A glutamate projects from a surface helix of the target, a DsrE family protein from Gammaproteobacteria, placing a negative charge beside a patch of small and aliphatic side chains. A 64-residue helical minibinder is modelled against this site. All structures and outcomes here are computed, not measured: each reported change in binding comes from a model's assessment of that variant's predicted interface.

Target sequence: MSRSVLTPLTFLFLLLAHWPSYSSDADRYGVVFHVDSDTKMNHMLRQVGRHHAANHAMPTQVILIAEGVKAALDNATDSSGGAYSAQMEQLIAAGVRIVACETTLTSYGLSADDLALGIETIPSGVAELARLQVSHQWAYIKL

Starting binder sequence: DKDELKRIEIKEMMKEILLLFAEVDAEYARNKSKGDEKAKELYEEFRKLLKKIYNALQKKLRAL

Modelled complex:
């Protein structure tokens, strides 16, 4: 009777083959910016732009909740008359995702049709913030 | 494979339209602050056209 039982080396090899695949590059991560105010929105958008320019390959998402969604409305302007939509459109074209909370829009009597071009929507901004951090290990930055 | 190439093509067109739209928005705002009503109105019409094209492309992309 052959004792071709698993040797310690064979058993260790099986563990290593399973382990390294799991622990080395399991998740590609990005950065999610949480924005809940339209005060100083142009400043916050510049900060997002500077991050994206420094980390061009990193997935970048901005989630607008509460008062933050007001800056994403079509033709929205800052206190000096500058258009927020142009800055957001430029960021979106550069590869940044800007996402507005549908629950927030509905509470203002608004819909996706009221948003600047290229802005996405998600049912719950808070749930997406949690999902990106918990399920995908994204960095979180409150602006 | 064929649908994926089409999706990439549509996304590229949408990106190009959005870049042009951003430029038009900036010109609209600049001419509005200058009080140049004729230029503002021209950029407003261009803005409407670009939005229509973008929305049509987005609708086509969703259908794939």
């Amino acid at each position: 009777m052959s004792r071709s039982v698993l040797t310690p080396l064979t058993f260790l090899f099986l563990l290593l083959a399973h382990w390294p695949s799991y622990s080395s590059d399991a998740d590609r991560y990005g950065v999610v910016f949480h924005v809940d105010s339209d005060t100083k929105m142009n400043h916050m958008l510049r900060q997002v732009g500077r991050h994206h320019a420094a980390n061009h390959a990193m997935p970048t998402q901005v989630i607008l909740i509460a008062e933050g969604v007001k800056a994403a409305l079509d033709n929205a302007t800052d206190s000096s008359g500058g258009a927020y939509s142009a800055q957001m459109e430029q960021l979106i074209a550069a590869g940044v995702r800007i996402v507005a909370c549908e629950t927030t829009l509905t509470s203002y009597g608004l819909s996706a049709d009221d948003l600047a071009l290229g802005i996405e929507t998600i049912p719950s901004g808070v749930a997406e913030l949690a999902r990106l951090q918990v399920s995908h290990q994204w960095a979180y930055i409150k602006l | 494979d064929k649908d994926e190439l089409k999706r990439i093509e549509i996304k590229e067109m949408m990106k190009e339209i959005l870049l042009l739209f951003a430029e038009v928005d900036a010109e609209y705002a600049r001419n509005k602050s200058k009080g140049d009503e004729k230029a503002k109105e021209l950029y407003e019409e261009f803005r409407k056209l670009l939005k229509k094209i973008y929305n049509a492309l987005q609708k086509k992309l969703r259908a794939l």

The glutamate is target E89. On the binder's first helix, L18 lies against target E89, I92, A93 and L117, while K15 and L19 rest on A93. Binder F21 contacts E89 and L117, A22 contacts E89, and D25 hydrogen-bonds to target S85 while sitting near the like charge of E89. On the second helix, R47 and K51 form salt bridges with target D74, K51 also meets L117, and Y54 covers L117 and G118.

Below, residues numbered up to 64 belong to the binder and higher numbers to the target. Each round modifies the best design so far, called the parent sequence, and is compared with it.

## Round 1

Substituting L to H at position 18 and K to N at position 51 gives a variant that underperforms the parent sequence in silico. The model cannot place it reliably, so only the old contacts offer clues. Histidine brings a polar ring to the largely nonpolar patch around I92, A93 and L117, and asparagine lacks the charge that pairs K51 with D74. Either could be responsible, and both are dropped.

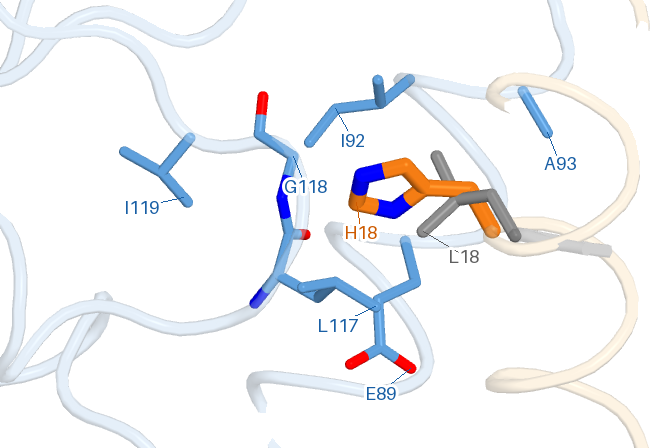
L to H at position 18, overlaid on the parent's pose near target E89, I92, A93 and L117, with the old side chain gray, the new one orange and target residues blue. Throughout, dashed lines are the polar contacts of just the one model drawn; the text counts only contacts that most of the models share.

## Round 2

Three substitutions, K to Y at position 15, A to G at position 22 and D to N at position 25, together underperform in silico. No dependable binding mode emerges. The parent residues contact A93, E89 and S85, respectively. Glycine removes a methyl group and tends to destabilize helices, which may offset any benefit of neutralizing D25 near E89, but the effects cannot be separated.

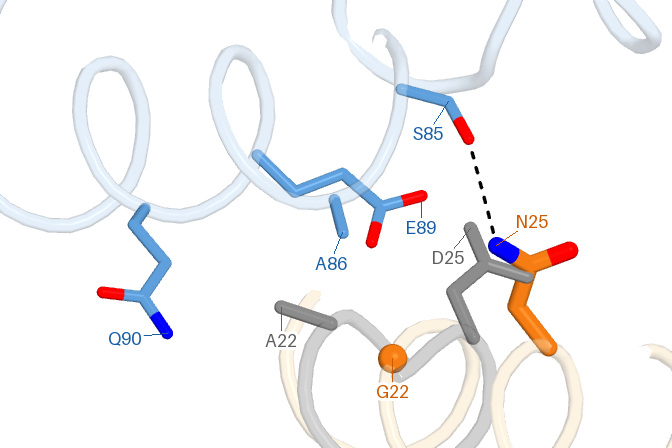
D to N at position 25 and A to G at position 22, with target S85, A86, E89 and Q90.

## Round 3

With R to L at position 47 alone, the binder underperforms in silico. Leucine cannot reproduce the arginine's salt bridge with D74, and the predicted placement becomes uncertain. This suggests that the acidic target loop needs a positive partner here, even with K51 still present. The starting design remains the parent sequence.

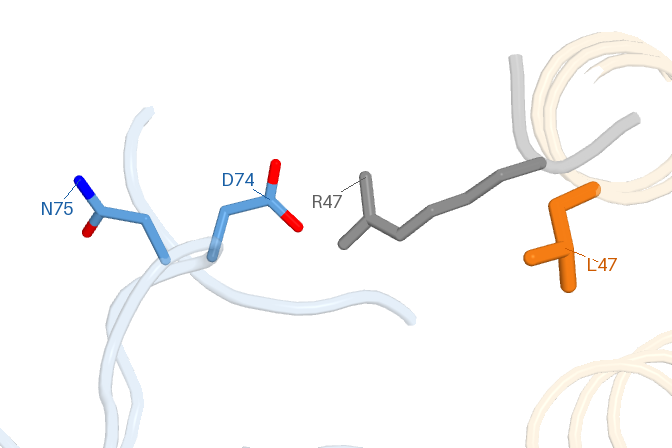
R to L at position 47, beside target D74 and N75.

## Round 4

The substitution A to S at position 22 outperforms the parent sequence in silico. Where alanine rests against E89, serine grazes A86, E89 and Q90, and the binder shifts on the target. A small polar side chain plausibly suits this close approach to the target helix, although such light contacts do not fully explain the gain. S22 is carried forward.

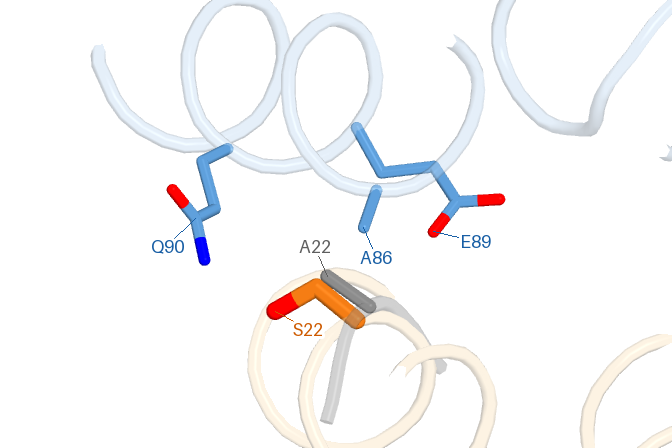
A to S at position 22, with the old binder overlaid on the new pose near target A86, E89 and Q90.

## Round 5

Changing D to S at position 1 leaves performance in silico essentially unchanged. Neither residue at this terminal loop position makes a lasting contact with the target. The pose moves, but the substitution is not retained.

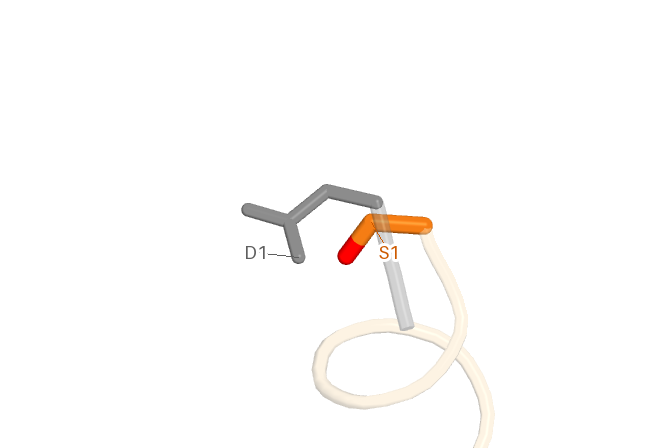
D to S at position 1, with no target residue near enough to draw.

## Round 6

A variant combining K to R at position 11, F to M at position 21 and L to K at position 50 outperforms its parent in silico. Position 11 stays clear of the target, M21 keeps the phenylalanine's contacts with E89 and L117, and K50 brushes L117, where leucine had no consistent contact.

The binder also resettles. S22 now hydrogen-bonds to the A86 backbone and, through its own backbone, to E89, while R47 lies more closely against D74. Flexible methionine may permit this seating, but no single substitution can be credited. All three enter the parent sequence.

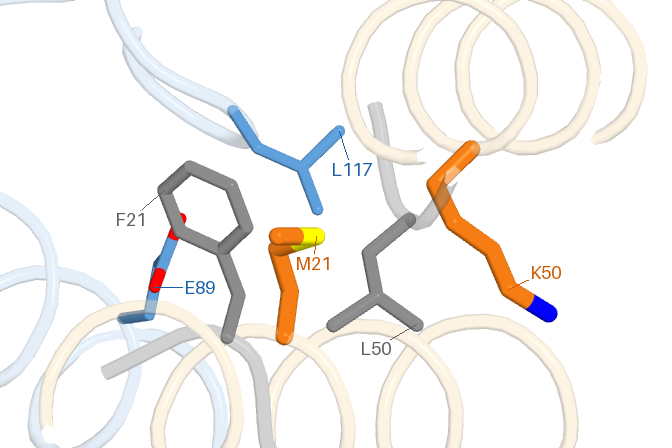
F to M at position 21 and L to K at position 50, with target E89 and L117.

## Round 7

Introducing S to W at position 22, Y to M at position 28 and R to Q at position 47 produces a binder that underperforms by a wide margin in silico. Its position on the target is unresolved. Tryptophan is probably too large for the space where S22 bonds to A86, and neutral glutamine cannot form a salt bridge with D74. Y28 has no regular target contact to lose.

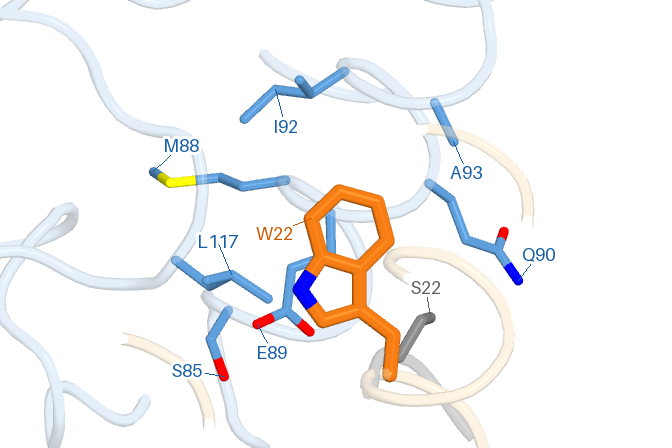
S to W at position 22, overlaid on the parent's pose among target residues including S85, E89, Q90 and A93.

## Round 8

On its own, L to H at position 19 underperforms severely in silico. The parent's leucine rests against A93, whose methyl side chain offers no hydrogen-bonding partner to a histidine ring. The variant has no reliable pose, suggesting that this modest hydrophobic contact matters more than its size implies. L19 stays.

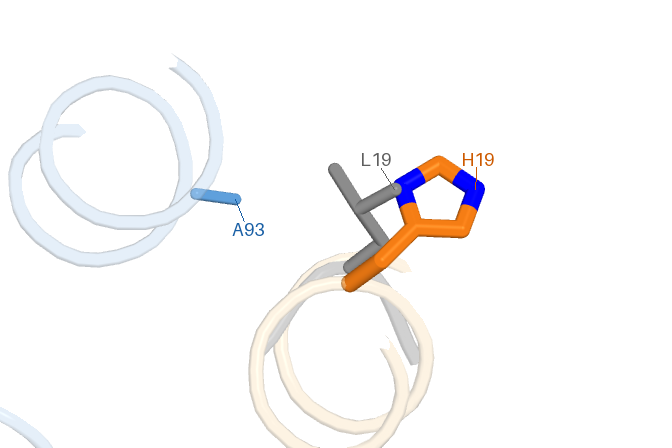
L to H at position 19, next to target A93.

## Round 9

The single substitution L to Y at position 18 greatly underperforms the parent sequence in silico. Leucine fits among E89, I92, A93 and L117, whereas the model finds no convincing arrangement with tyrosine. Taken with the histidine in round 1, this suggests that the site favors a compact aliphatic side chain over a rigid ring bearing polar atoms.

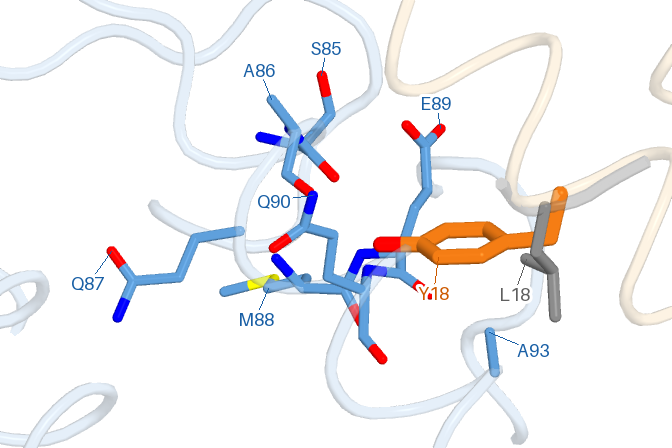
L to Y at position 18, overlaid on the parent's pose near target residues including A86, E89, Q90 and A93.

## Round 10

Together, I to A at position 8 and S to A at position 33 outperform the parent sequence in silico. Position 8 is away from the interface before and after, and A33 adds only a faint touch with S80. These contacts do little to explain the result, although alanine's preference for helices may contribute. Both substitutions are kept.

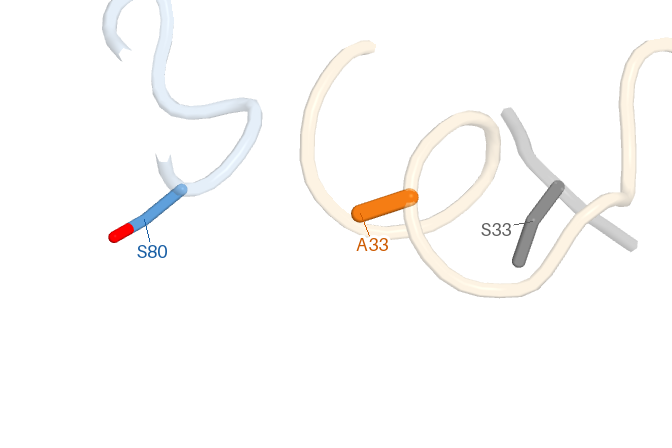
S to A at position 33, with the old binder overlaid on the new pose near target S80.

## Round 11

The next variant carries D to S at position 25, A to Q at position 26 and E to K at position 44, and it underperforms markedly in silico. Some local changes look favorable: S25 keeps contact with A86 and replaces the charge repulsion with a hydrogen bond to E89, while Q26 meets A86 more fully than alanine does.

However, the hydrogen bond from position 25 to S85 disappears, as do the light contact of position 44 with N75 and the salt bridge between the unaltered K51 and D74. These losses may outweigh the gains. The parent sequence is unchanged.

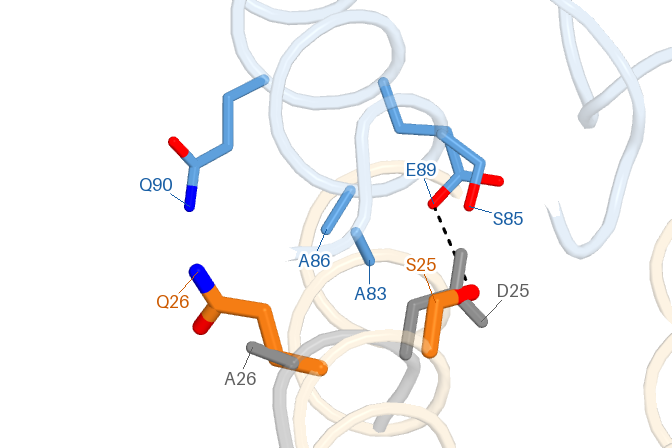
D to S at position 25 and A to Q at position 26, with target A83, S85, A86, E89 and Q90.

## Round 12

Combining M to F at position 21, D to L at position 25 and R to N at position 47 yields a design that underperforms heavily in silico. It cannot be docked with confidence. Phenylalanine is accommodated beside L117 in earlier parents, so suspicion falls more on the other two substitutions. Leucine cannot hydrogen-bond to S85, and asparagine removes the positive charge facing D74.

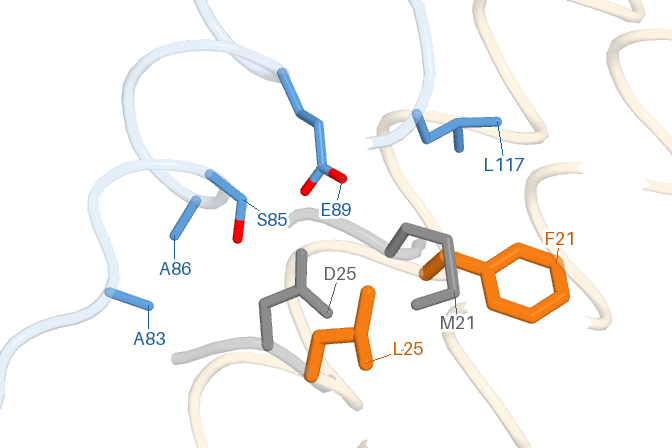
M to F at position 21 and D to L at position 25, overlaid on the parent's pose near target S85, A86, E89 and L117.

## Round 13

With M to R at position 21, the binder substantially underperforms in silico. Arginine exchanges methionine's contact with L117 for a salt bridge with E89. K50 also pairs with E89, and L19 gains contact with Q90, but S22 loses its hold on A86 and its backbone hydrogen bond to E89. The new charge pairs apparently fail to compensate for the lost hydrophobic contact and close helix fit. M21 is retained.

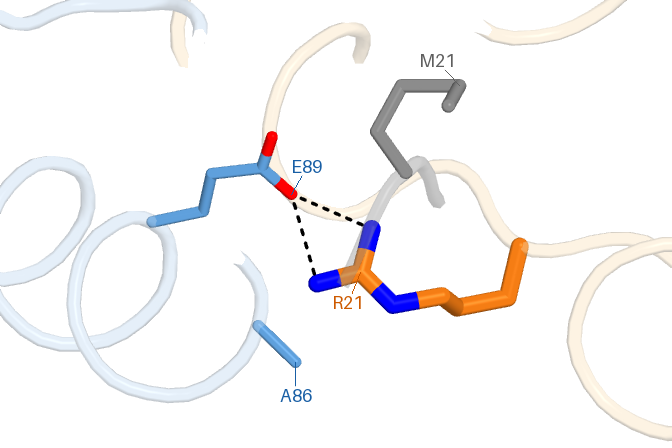
M to R at position 21, with the old binder overlaid on the new pose near target A86 and E89.

## Round 14

The set of K to I at position 15, S to N at position 22 and K to P at position 51 strongly underperforms in silico. No trustworthy complex is predicted. In the parent, K15 rests on A93, and S22 hydrogen-bonds to A86, E89 and Q90 in a space that asparagine may crowd. K51 pairs with D74, bonds to the backbone of D113 and L115, and lies against L117. Proline cannot supply those polar interactions and may distort the second helix.

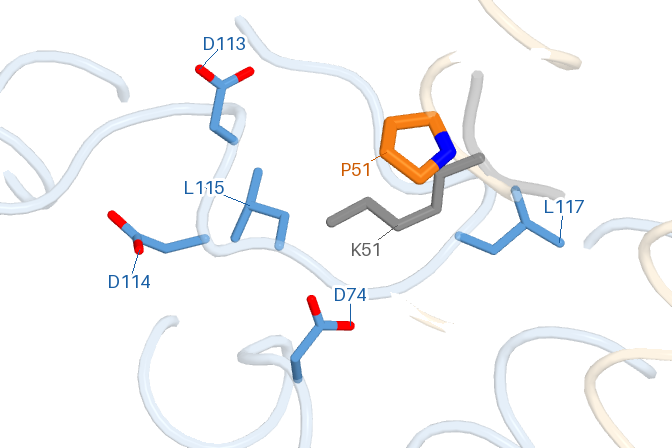
K to P at position 51, overlaid on the parent's pose near target D74, D113, L115 and L117.

## Round 15

Substituting S to P at position 22, A to V at position 33 and K to I at position 51 creates a variant that underperforms drastically in silico. Its binding mode is indeterminate. Proline removes the serine hydroxyl and likely disrupts the first helix, while isoleucine lacks the amino group with which K51 engages D74 and the neighboring backbone. Position 33 only skims S80 in the parent and seems a less likely cause. None is kept.

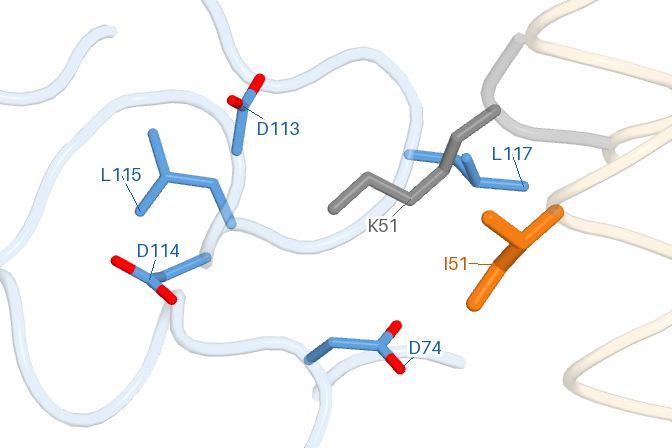
K to I at position 51, with target D74, D113, L115 and L117.

## Round 16

A binder with D to S at position 1, R to K at position 47 and K to A at position 59 outperforms the parent sequence in silico. K47 preserves the close contact and salt bridge with D74 and adds a hydrogen bond to N75. Elsewhere, K51 gains contact with A116, D25 loses contact with A86, and E44 approaches the like charge of D74.

Positions 1 and 59 remain off the interface, and S1 alone made no clear difference in round 5. K47 is therefore the likeliest contributor, although it is not tested separately. All three are carried forward.

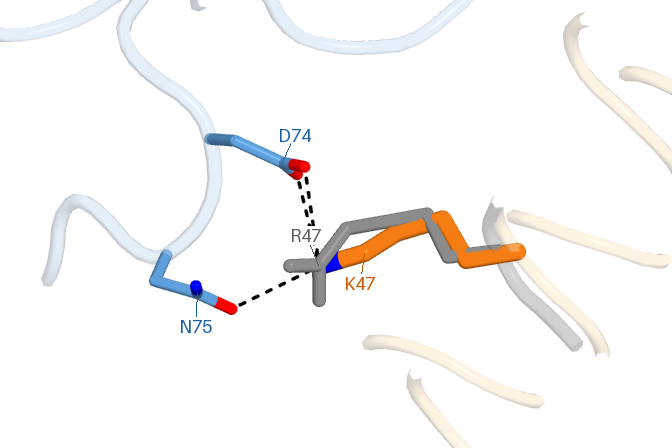
R to K at position 47, beside target D74 and N75.

## Final design

The round 16 variant is the best overall. It far outperforms the starting design in silico and has a confidently predicted interface. It differs from the start by S1, A8, R11, M21, S22, A33, K47, K50 and A59.

Final binder sequence: SKDELKRAEIREMMKEILLLMSEVDAEYARNKAKGDEKAKELYEEFKKLKKKIYNALQAKLRAL

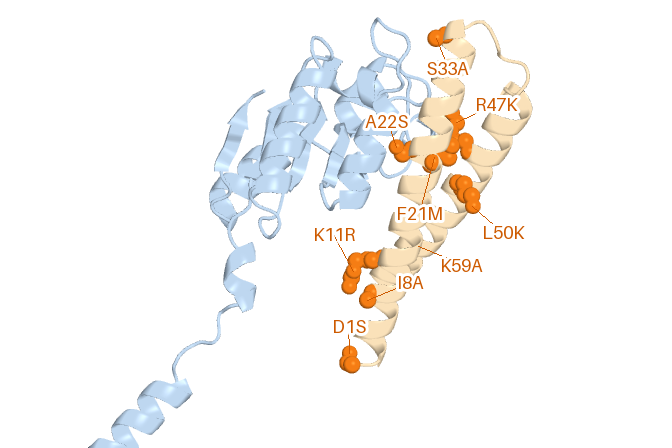
The final complex, with the target pale blue, the binder pale orange and side chains that differ from the start as orange spheres.

## What the target favors

The predictions favor a nonpolar center against target I92, A93 and L117, with leucines at binder positions 18 and 19 and a hydrophobic residue such as methionine at 21. K15, A29 and Y54 border it at A93, A83 and L117 with G118, respectively, though their individual contributions are not isolated. Position 22 favors a small side chain, particularly serine, which can hydrogen-bond along the target helix at A86 and Q90. D25 supplies a hydrogen bond to S85, and no variant replacing it improves on its parent, despite the nearby charge of E89.

At target D74, the models favor positive side chains at binder positions 47 and 51, with lysines also reaching N75 and the L115 backbone. The changes to avoid, on these predictions, are neutralizing either position, placing polar rings at 18 or 19, and putting bulky or helix-breaking residues at 22, though several of these are seen only in combination. A salt bridge to E89 from position 21 is also disfavored when it costs the L117 contact and the close fit of S22.